The target was diphthamide biosynthesis protein 3.

Target sequence: MGAYYDEIEIEDMVWDAEKRVYHYPCPCGDRFEISRQQLANYEDIATCPSCSLIIRVIYDPVSRHFVR

Starting binder sequence: SPEPEALIRANAERLSDLELDDTIRKLERIIRAMRAAPDAGSPRARRRLRAVQIALGIDEEVLEEMLRRTGLTRADLAAQR

Co-folded model of the target and the binder:
Amino acid sequence: MGAYYDEIEIEDMVWDAEKRVYHYPCPCGDRFEISRQQLANYEDIATCPSCSLIIRVIYDPVSRHFVR
Amino acid sequence: SPEPEALIRANAERLSDLELDDTIRKLERIIRAMRAAPDAGSPRARRRLRAVQIALGIDEEVLEEMLRRTGLTRADLAAQR
């Protein structure tokens, strides 16, 4: 609860086809990332490659199976 | 699936070799972004600041040193309307 910088809907993230991750802006200047494979494994935490901030990603794992 | 605290710890350990100056610059960038947000000063913004302190391993001594070096005040970290 207090550990997440934010909680955001997956629909607010942007898909990066080259890196194969969803992105969301990080206040450090980089972007939070989470892959479709992570989402398929029921993970809901996106991490920033440049800092240790995390966000929670809100999605429905039952009815929204992400294309690999 | 990984627990939030475990992921924060792993990221913090990955970044633990950063110098104090790099940590202060990163914190300053984050704080300025949070102050520019439309919801600055809200309960959400206060939770975000707490999350930043946890994620970057910032205790009160590091925070005080950052404020001294940058000229920012605790009011700058707390919300303005």

All structures and effects on binding described here were computed, not measured.

## Round 1: A55E

A55E put a carboxylate on helix 3 of the starting binder, which had no reliable docking from which to read the alanine's contacts. The variant was inferior by the score. It also lacked a defined pose, leaving the cause unclear.

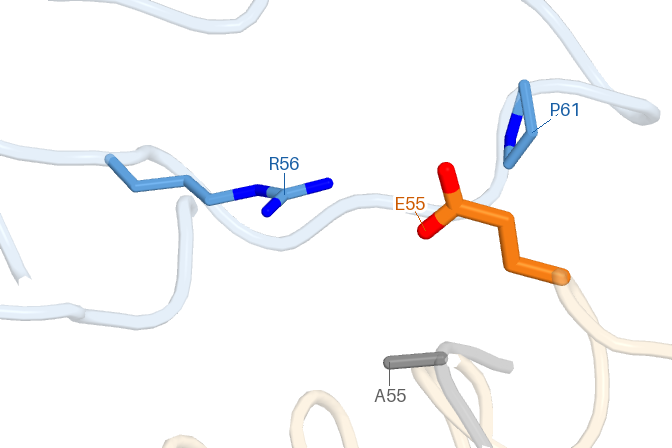
A55E with the old binder overlaid on the new pose, showing the old side chain in gray, the new in orange, and target R56 and P61 in blue. Throughout, dashed lines are the polar contacts of just the one model drawn; some don't hold up in repeat predictions, and the text doesn't count them.

## Round 2: R29Y+R48M

R29Y+R48M replaced arginines on helices 2 and 3, neither with assignable contacts, by uncharged side chains. The score rated the pair inferior to the parent. Docking remained uncertain, so neither edit could be blamed individually.

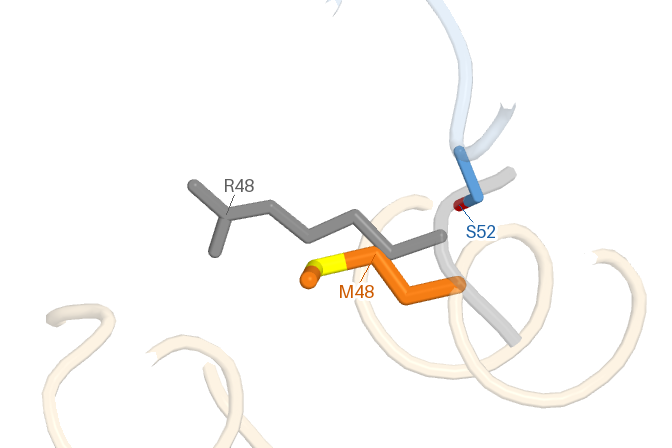
R48M near target S52, with the old binder overlaid on the new pose.

## Round 3: I30T+V52A

I30T+V52A shrank two hydrophobic residues on helices 2 and 3, whose partners were likewise unknown. This too scored as inferior. No convincing complex emerged, though removing nonpolar surface may have left less to bury.

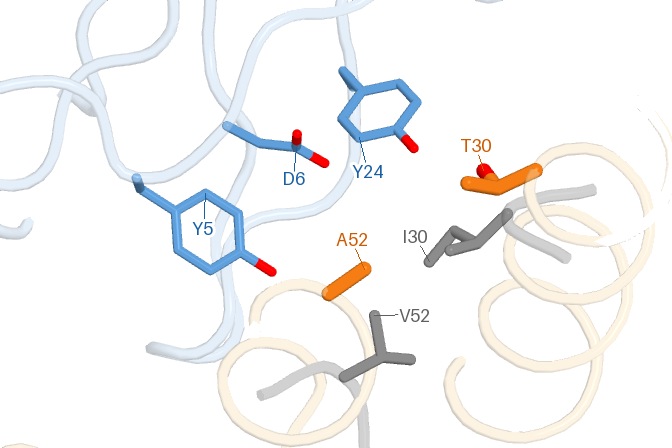
I30T+V52A near target Y5, D6 and Y24, with the old binder overlaid on the new pose.

## Round 4: L27F+A51G

L27F+A51G added an aromatic ring to helix 2 and removed a methyl from helix 3 of the still unplaced binder. The result was superior by the score and became the parent.

A defined pose now appeared. G51 grazed target A3, Y4, Y5 and L53, while F27 made no consistent target contact. The ring may have adjusted the helical bundle, or glycine may have eased its approach, but their effects could not be separated.

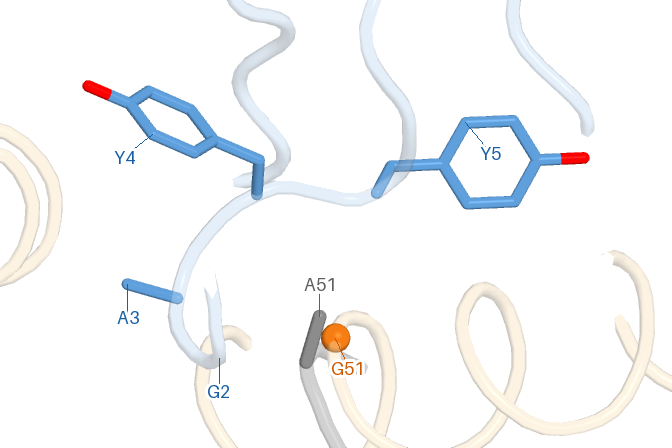
A51G beside target G2, A3, Y4 and Y5.

## Round 5: P4E+V52I

P4E+V52I changed a helix 1 proline that rested on target Y4 and a helix 3 valine lodged against target Y5 and L53. By the score, the variant was far inferior. It no longer docked reliably. A charge replacing the proline ring, or an extra carbon in a snug site, could have been responsible.

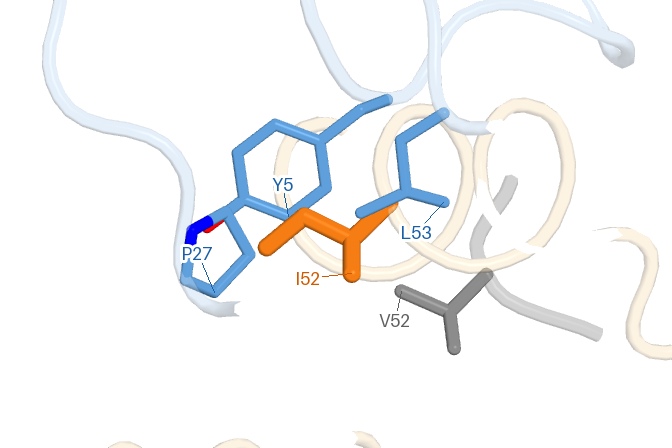
V52I overlaid on the parent's pose, with target Y5, P27 and L53.

## Round 6: I30L+G51A

Binder I30, on helix 2, lay against target P27 and C28, and G51 skimmed target A3, Y4, Y5 and L53. Changing both, I30L+G51A, proved far inferior by the score. The pose became uncertain. Leucine's different branching might have fitted the target loop poorly, but the restored methyl at 51 confounded that reading.

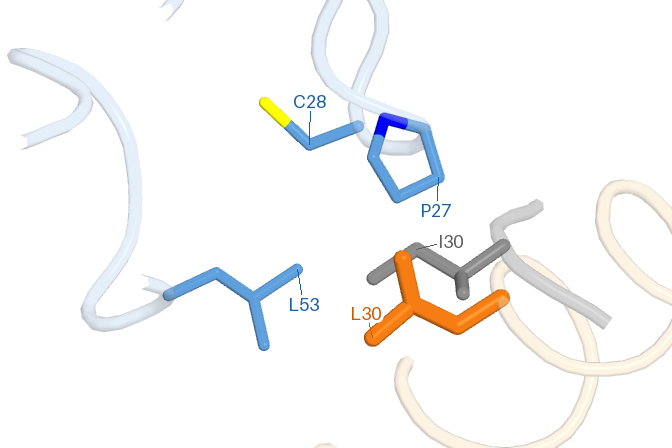
I30L with target P27, C28 and L53.

## Round 7: R50Q

R50Q neutralized a helix 3 arginine that had no persistent target partner. The score was essentially unchanged, and the parent stayed. Glutamine only brushed target M1, suggesting a peripheral position where charge mattered little.

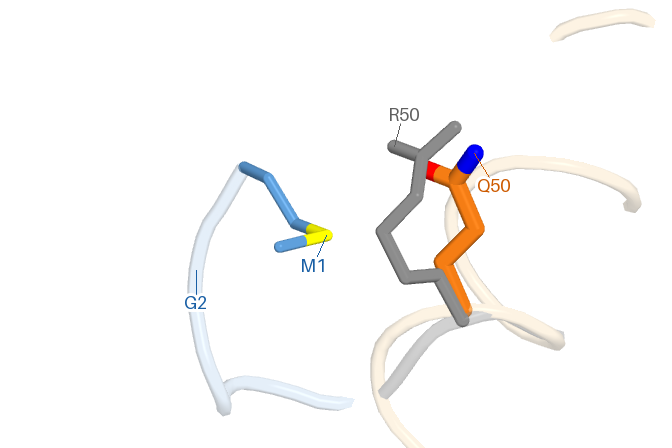
R50Q near target M1 and G2.

## Round 8: T23V+K26R

T23V+K26R altered helix 2, where T23 had no stable target contact and K26 leaned on target C51 while hydrogen bonding to the backbone of target S50. The pair scored as superior and was carried forward.

R26 kept both of the lysine's interactions, V23 still lacked a steady partner, and binder R29 lost a hydrogen bond to the backbone of target C28. These contacts did not explain the gain.

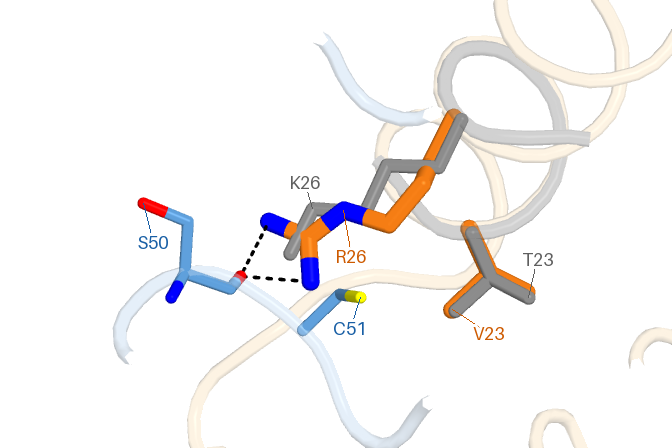
T23V+K26R with target S50 and C51.

## Round 9: P2L

P2L replaced a proline in the binder's N-terminal loop that just reached target I45. Leucine was inferior by the score. It touched that residue just as lightly, and binder R29 regained its bond to the target C28 backbone. The cost may have come from losing proline's rigidity.

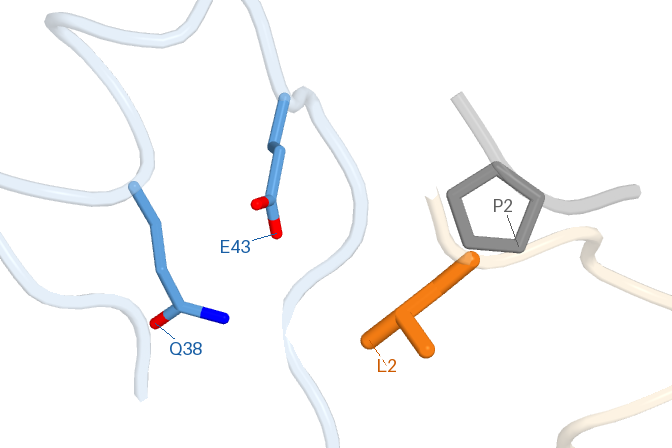
P2L with target Q38 and E43.

## Round 10: P4E

P4E, now alone, removed the proline lying against target Y4. The score placed it far inferior to the parent, and no dependable pose remained. Proline stacks well on aromatic rings and suits the start of a helix, so a flexible, charged glutamate probably could not reproduce that fit. This edit could have sufficed for the loss in round 5.

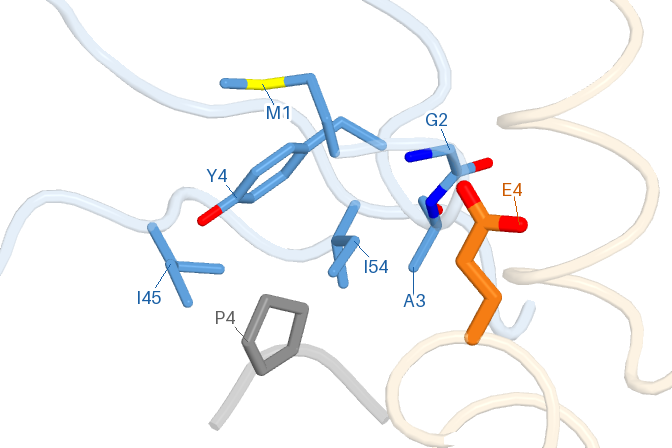
P4E overlaid on the parent's pose, with target residues including A3, Y4, I45 and I54.

## Round 11: V52I+E61D

V52I+E61D enlarged the valine contacting target Y5 and L53 and shortened a helix 3 glutamate with no regular target contact. Together they were far inferior by the score. The binder could not be placed with confidence. Crowding at 52 would fit round 5 too, but V52I never appeared alone, and aspartate is a poorer helix former than glutamate.

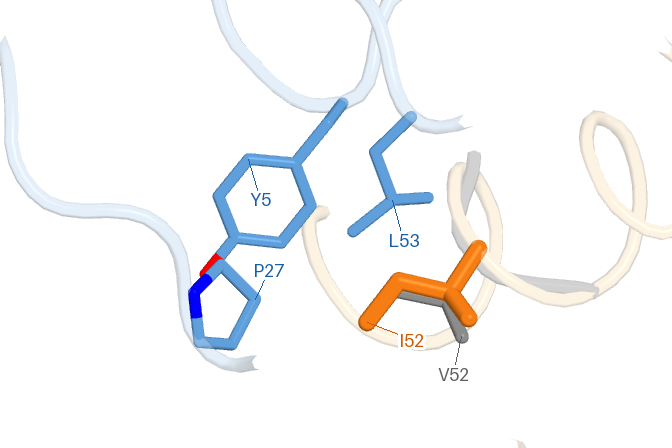
V52I with target Y5, P27 and L53.

## Round 12: I54Y+A55L

I54Y+A55L added bulk to helix 3. Binder I54 had rested on target G2 and A3, while A55 sat against target L53 and made a backbone hydrogen bond to target S52. The variant came out inferior by the score. It had no clear docking, perhaps because one or both larger side chains held the helix away from the target.

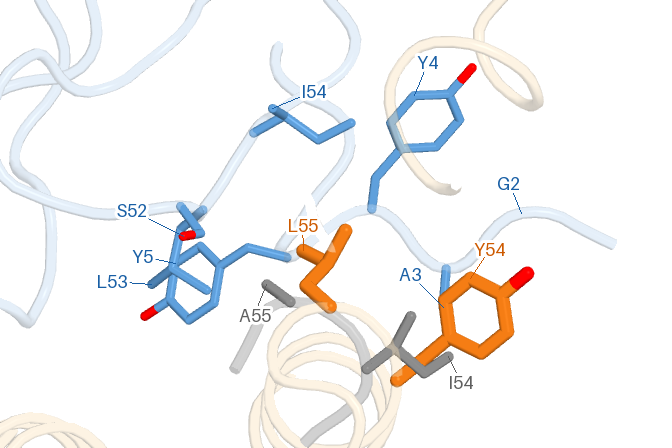
I54Y+A55L with target residues including G2, A3, S52 and L53.

## Round 13: M66R

M66R put a charge on helix 3 in place of a methionine that made no sustained contact with the target. It was far superior by the score and became the parent.

R66 had no steady partner either, but the interface shifted elsewhere. Binder L7 now met target I54, binder I8 met target S52, and binder V23 met target C51. Binder R26 lost its bond to the target S50 backbone, and binder I30 and M34 left target C28 and Y5, respectively. The effect was presumably indirect, perhaps a reseating of the bundle that engaged helix 1 more fully.

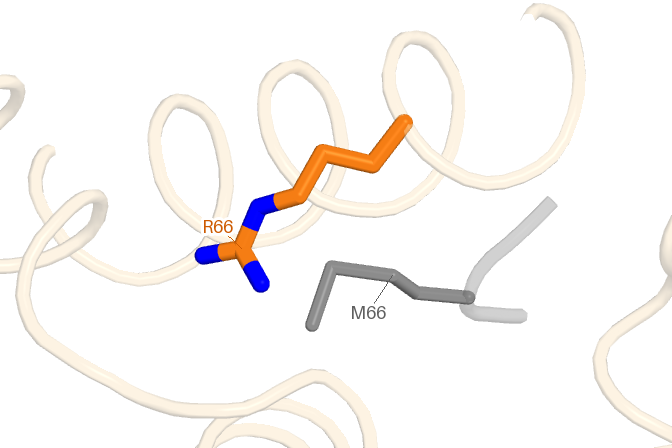
M66R with the old binder overlaid on the new pose and no target residue near enough to draw.

## Round 14: E5Q

E5Q removed the charge from a helix 1 residue in glancing contact with target A3. It scored level with the parent and was not kept. Glutamine made the same light contact, and binder R48 lost its hydrogen bond to target Y24, hinting that neither that bond nor the charge at 5 was decisive.

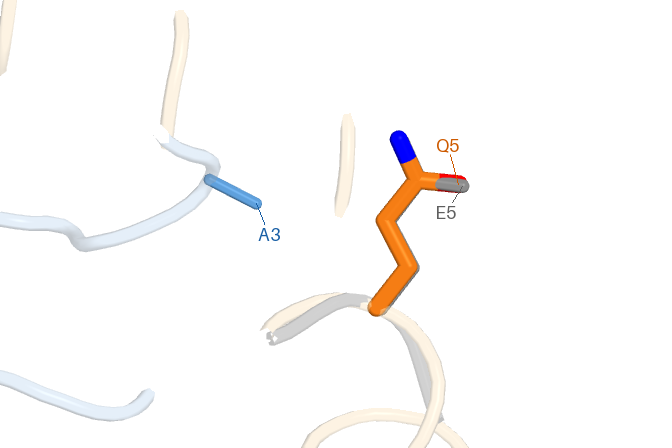
E5Q beside target A3.

## Round 15: G51A+R66M

G51A+R66M restored two starting residues, replacing the glycine that skirted target A3, Y4, Y5 and L53 and the arginine outside the interface. The double reversion scored as far inferior.

A51 settled against target A3. Binder L7, I8 and N11 lost their packing on target I54, S52 and T47, while binder R26 gained contacts with target S50 and C51, and binder R29 with target C28. Since this partly reversed round 13, losing R66 was the likelier cause, although alanine may have contributed.

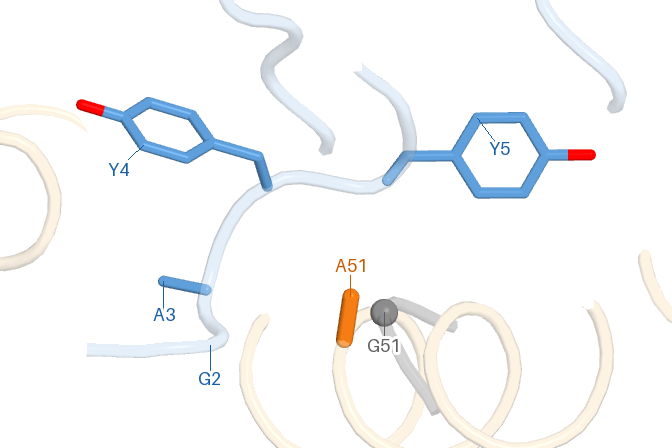
G51A with target G2, A3, Y4 and Y5.

## Round 16: I30V+R48F

I30V+R48F trimmed the isoleucine on target P27 and replaced an arginine that lay along target Y5 and D6, formed a salt bridge with D6 and hydrogen bonded to target Y24. The outcome was far inferior by the score, with no trustworthy pose. Phenylalanine could supply neither polar interaction, a plausible cause, though shortening binder I30 may also have hurt.

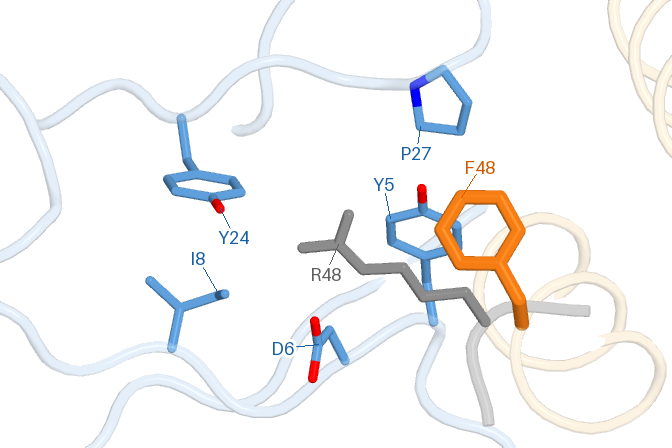
R48F overlaid on the parent's pose, with target Y5, D6, I8, Y24 and P27.

## Round 17: R47M+D59K

R47M+D59K changed two charges on helix 3, where R47 lightly touched target Y4 through E7 and D59 hydrogen bonded to target S52. The score marked this variant as far inferior.

M47 lay against target D6, but K59 merely grazed target C51 and S52. Binder L7, I8 and N11 lost packing, although binder E5 gained a bond to the target A3 backbone and binder I30 reached target C28. Lysine's side chain cannot accept a serine's hydrogen bond, and methionine removed a positive charge near acidic target residues, so either edit could have mattered.

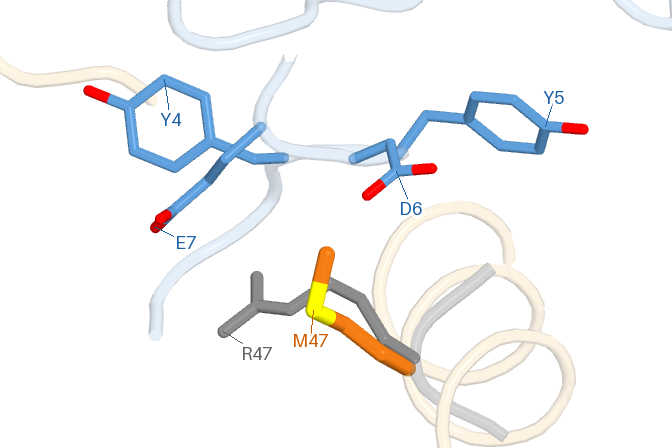
R47M with target Y4, Y5, D6 and E7.

## Round 18: G51V

G51V placed a branched side chain where glycine had only skimmed target A3, Y4, Y5 and L53. The score was comparable, so the parent was retained.

Valine nestled against target A3, Y4 and Y5, and binder P4 gained target G2, while binder R48 lost its packing on target D6. Gains and losses may have cancelled. With valine tolerated here, simple crowding by alanine became an unlikely explanation for rounds 6 and 15.

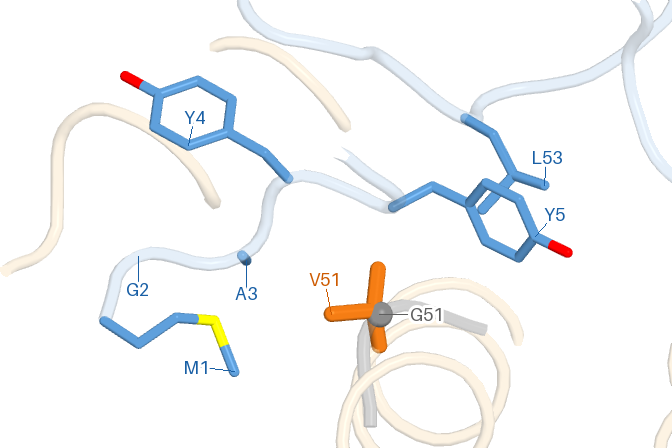
G51V with target residues including A3, Y4, Y5 and L53.

## Round 19: F27W

F27W enlarged the helix 2 ring, which by now sat against target C51 and L53. Tryptophan was inferior by the score. It made only slight contact with target S52. Binder L15 and R26 gained contacts with target S50, but binder L7 and I8 lost packing and N11 lost its bond to the target S52 backbone. The indole was probably too large for the site and displaced helix 1.

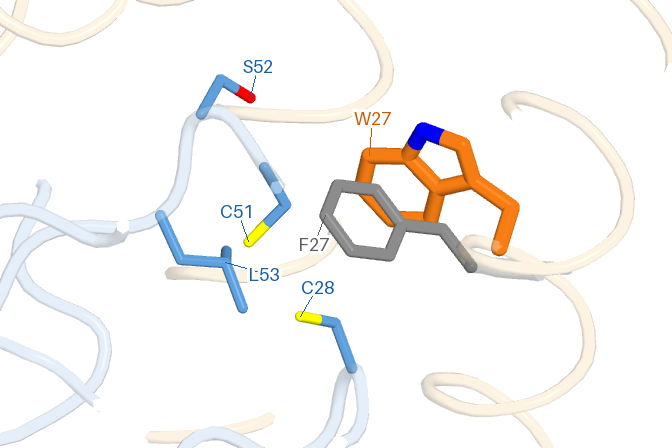
F27W with target C28, C51, S52 and L53.

## The final design and what the target wants

The best design came from round 13 and carried T23V+K26R+L27F+A51G+M66R. It was far superior to the start by the score, with a confidently predicted interface.

Final binder sequence: SPEPEALIRANAERLSDLELDDVIRRFERIIRAMRAAPDAGSPRARRRLRGVQIALGIDEEVLEERLRRTGLTRADLAAQR

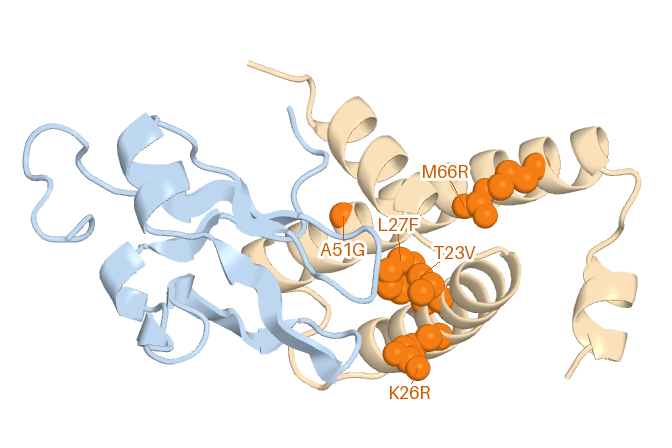
The final complex, with the target in pale blue, the binder in pale orange and side chains that differ from the start as orange spheres.

The predictions favored nonpolar side chains of well-matched size on all three helices. On helix 1, these were P4 against target A3 and Y4, and L7 and I8 around target I54. On helix 2, they were V23 and F27 at target C51, with F27 also on target L53, and I30 on target P27. On helix 3, V52 met target Y5 and L53, and binder I54 met target A3.

Around these, the favored design used binder R44 and R48 for salt bridges to target D6, and D59 for a hydrogen bond to target S52. Binder N11, R14 and R26 bonded to the backbones of target S52, C48 and C28, respectively. Away from the interface, arginine was strongly preferred to methionine at binder position 66, while the binder tolerated glutamine at 5 and 50 and valine at 51.

The predictions argued most directly against glutamate at binder position 4, and less strongly against leucine at 2 and tryptophan at 27. Reshaping binder I30 or V52, enlarging I54 and A55, and giving up the charges of R47, R48 or D59 also looked unfavorable, although that evidence came only from paired edits.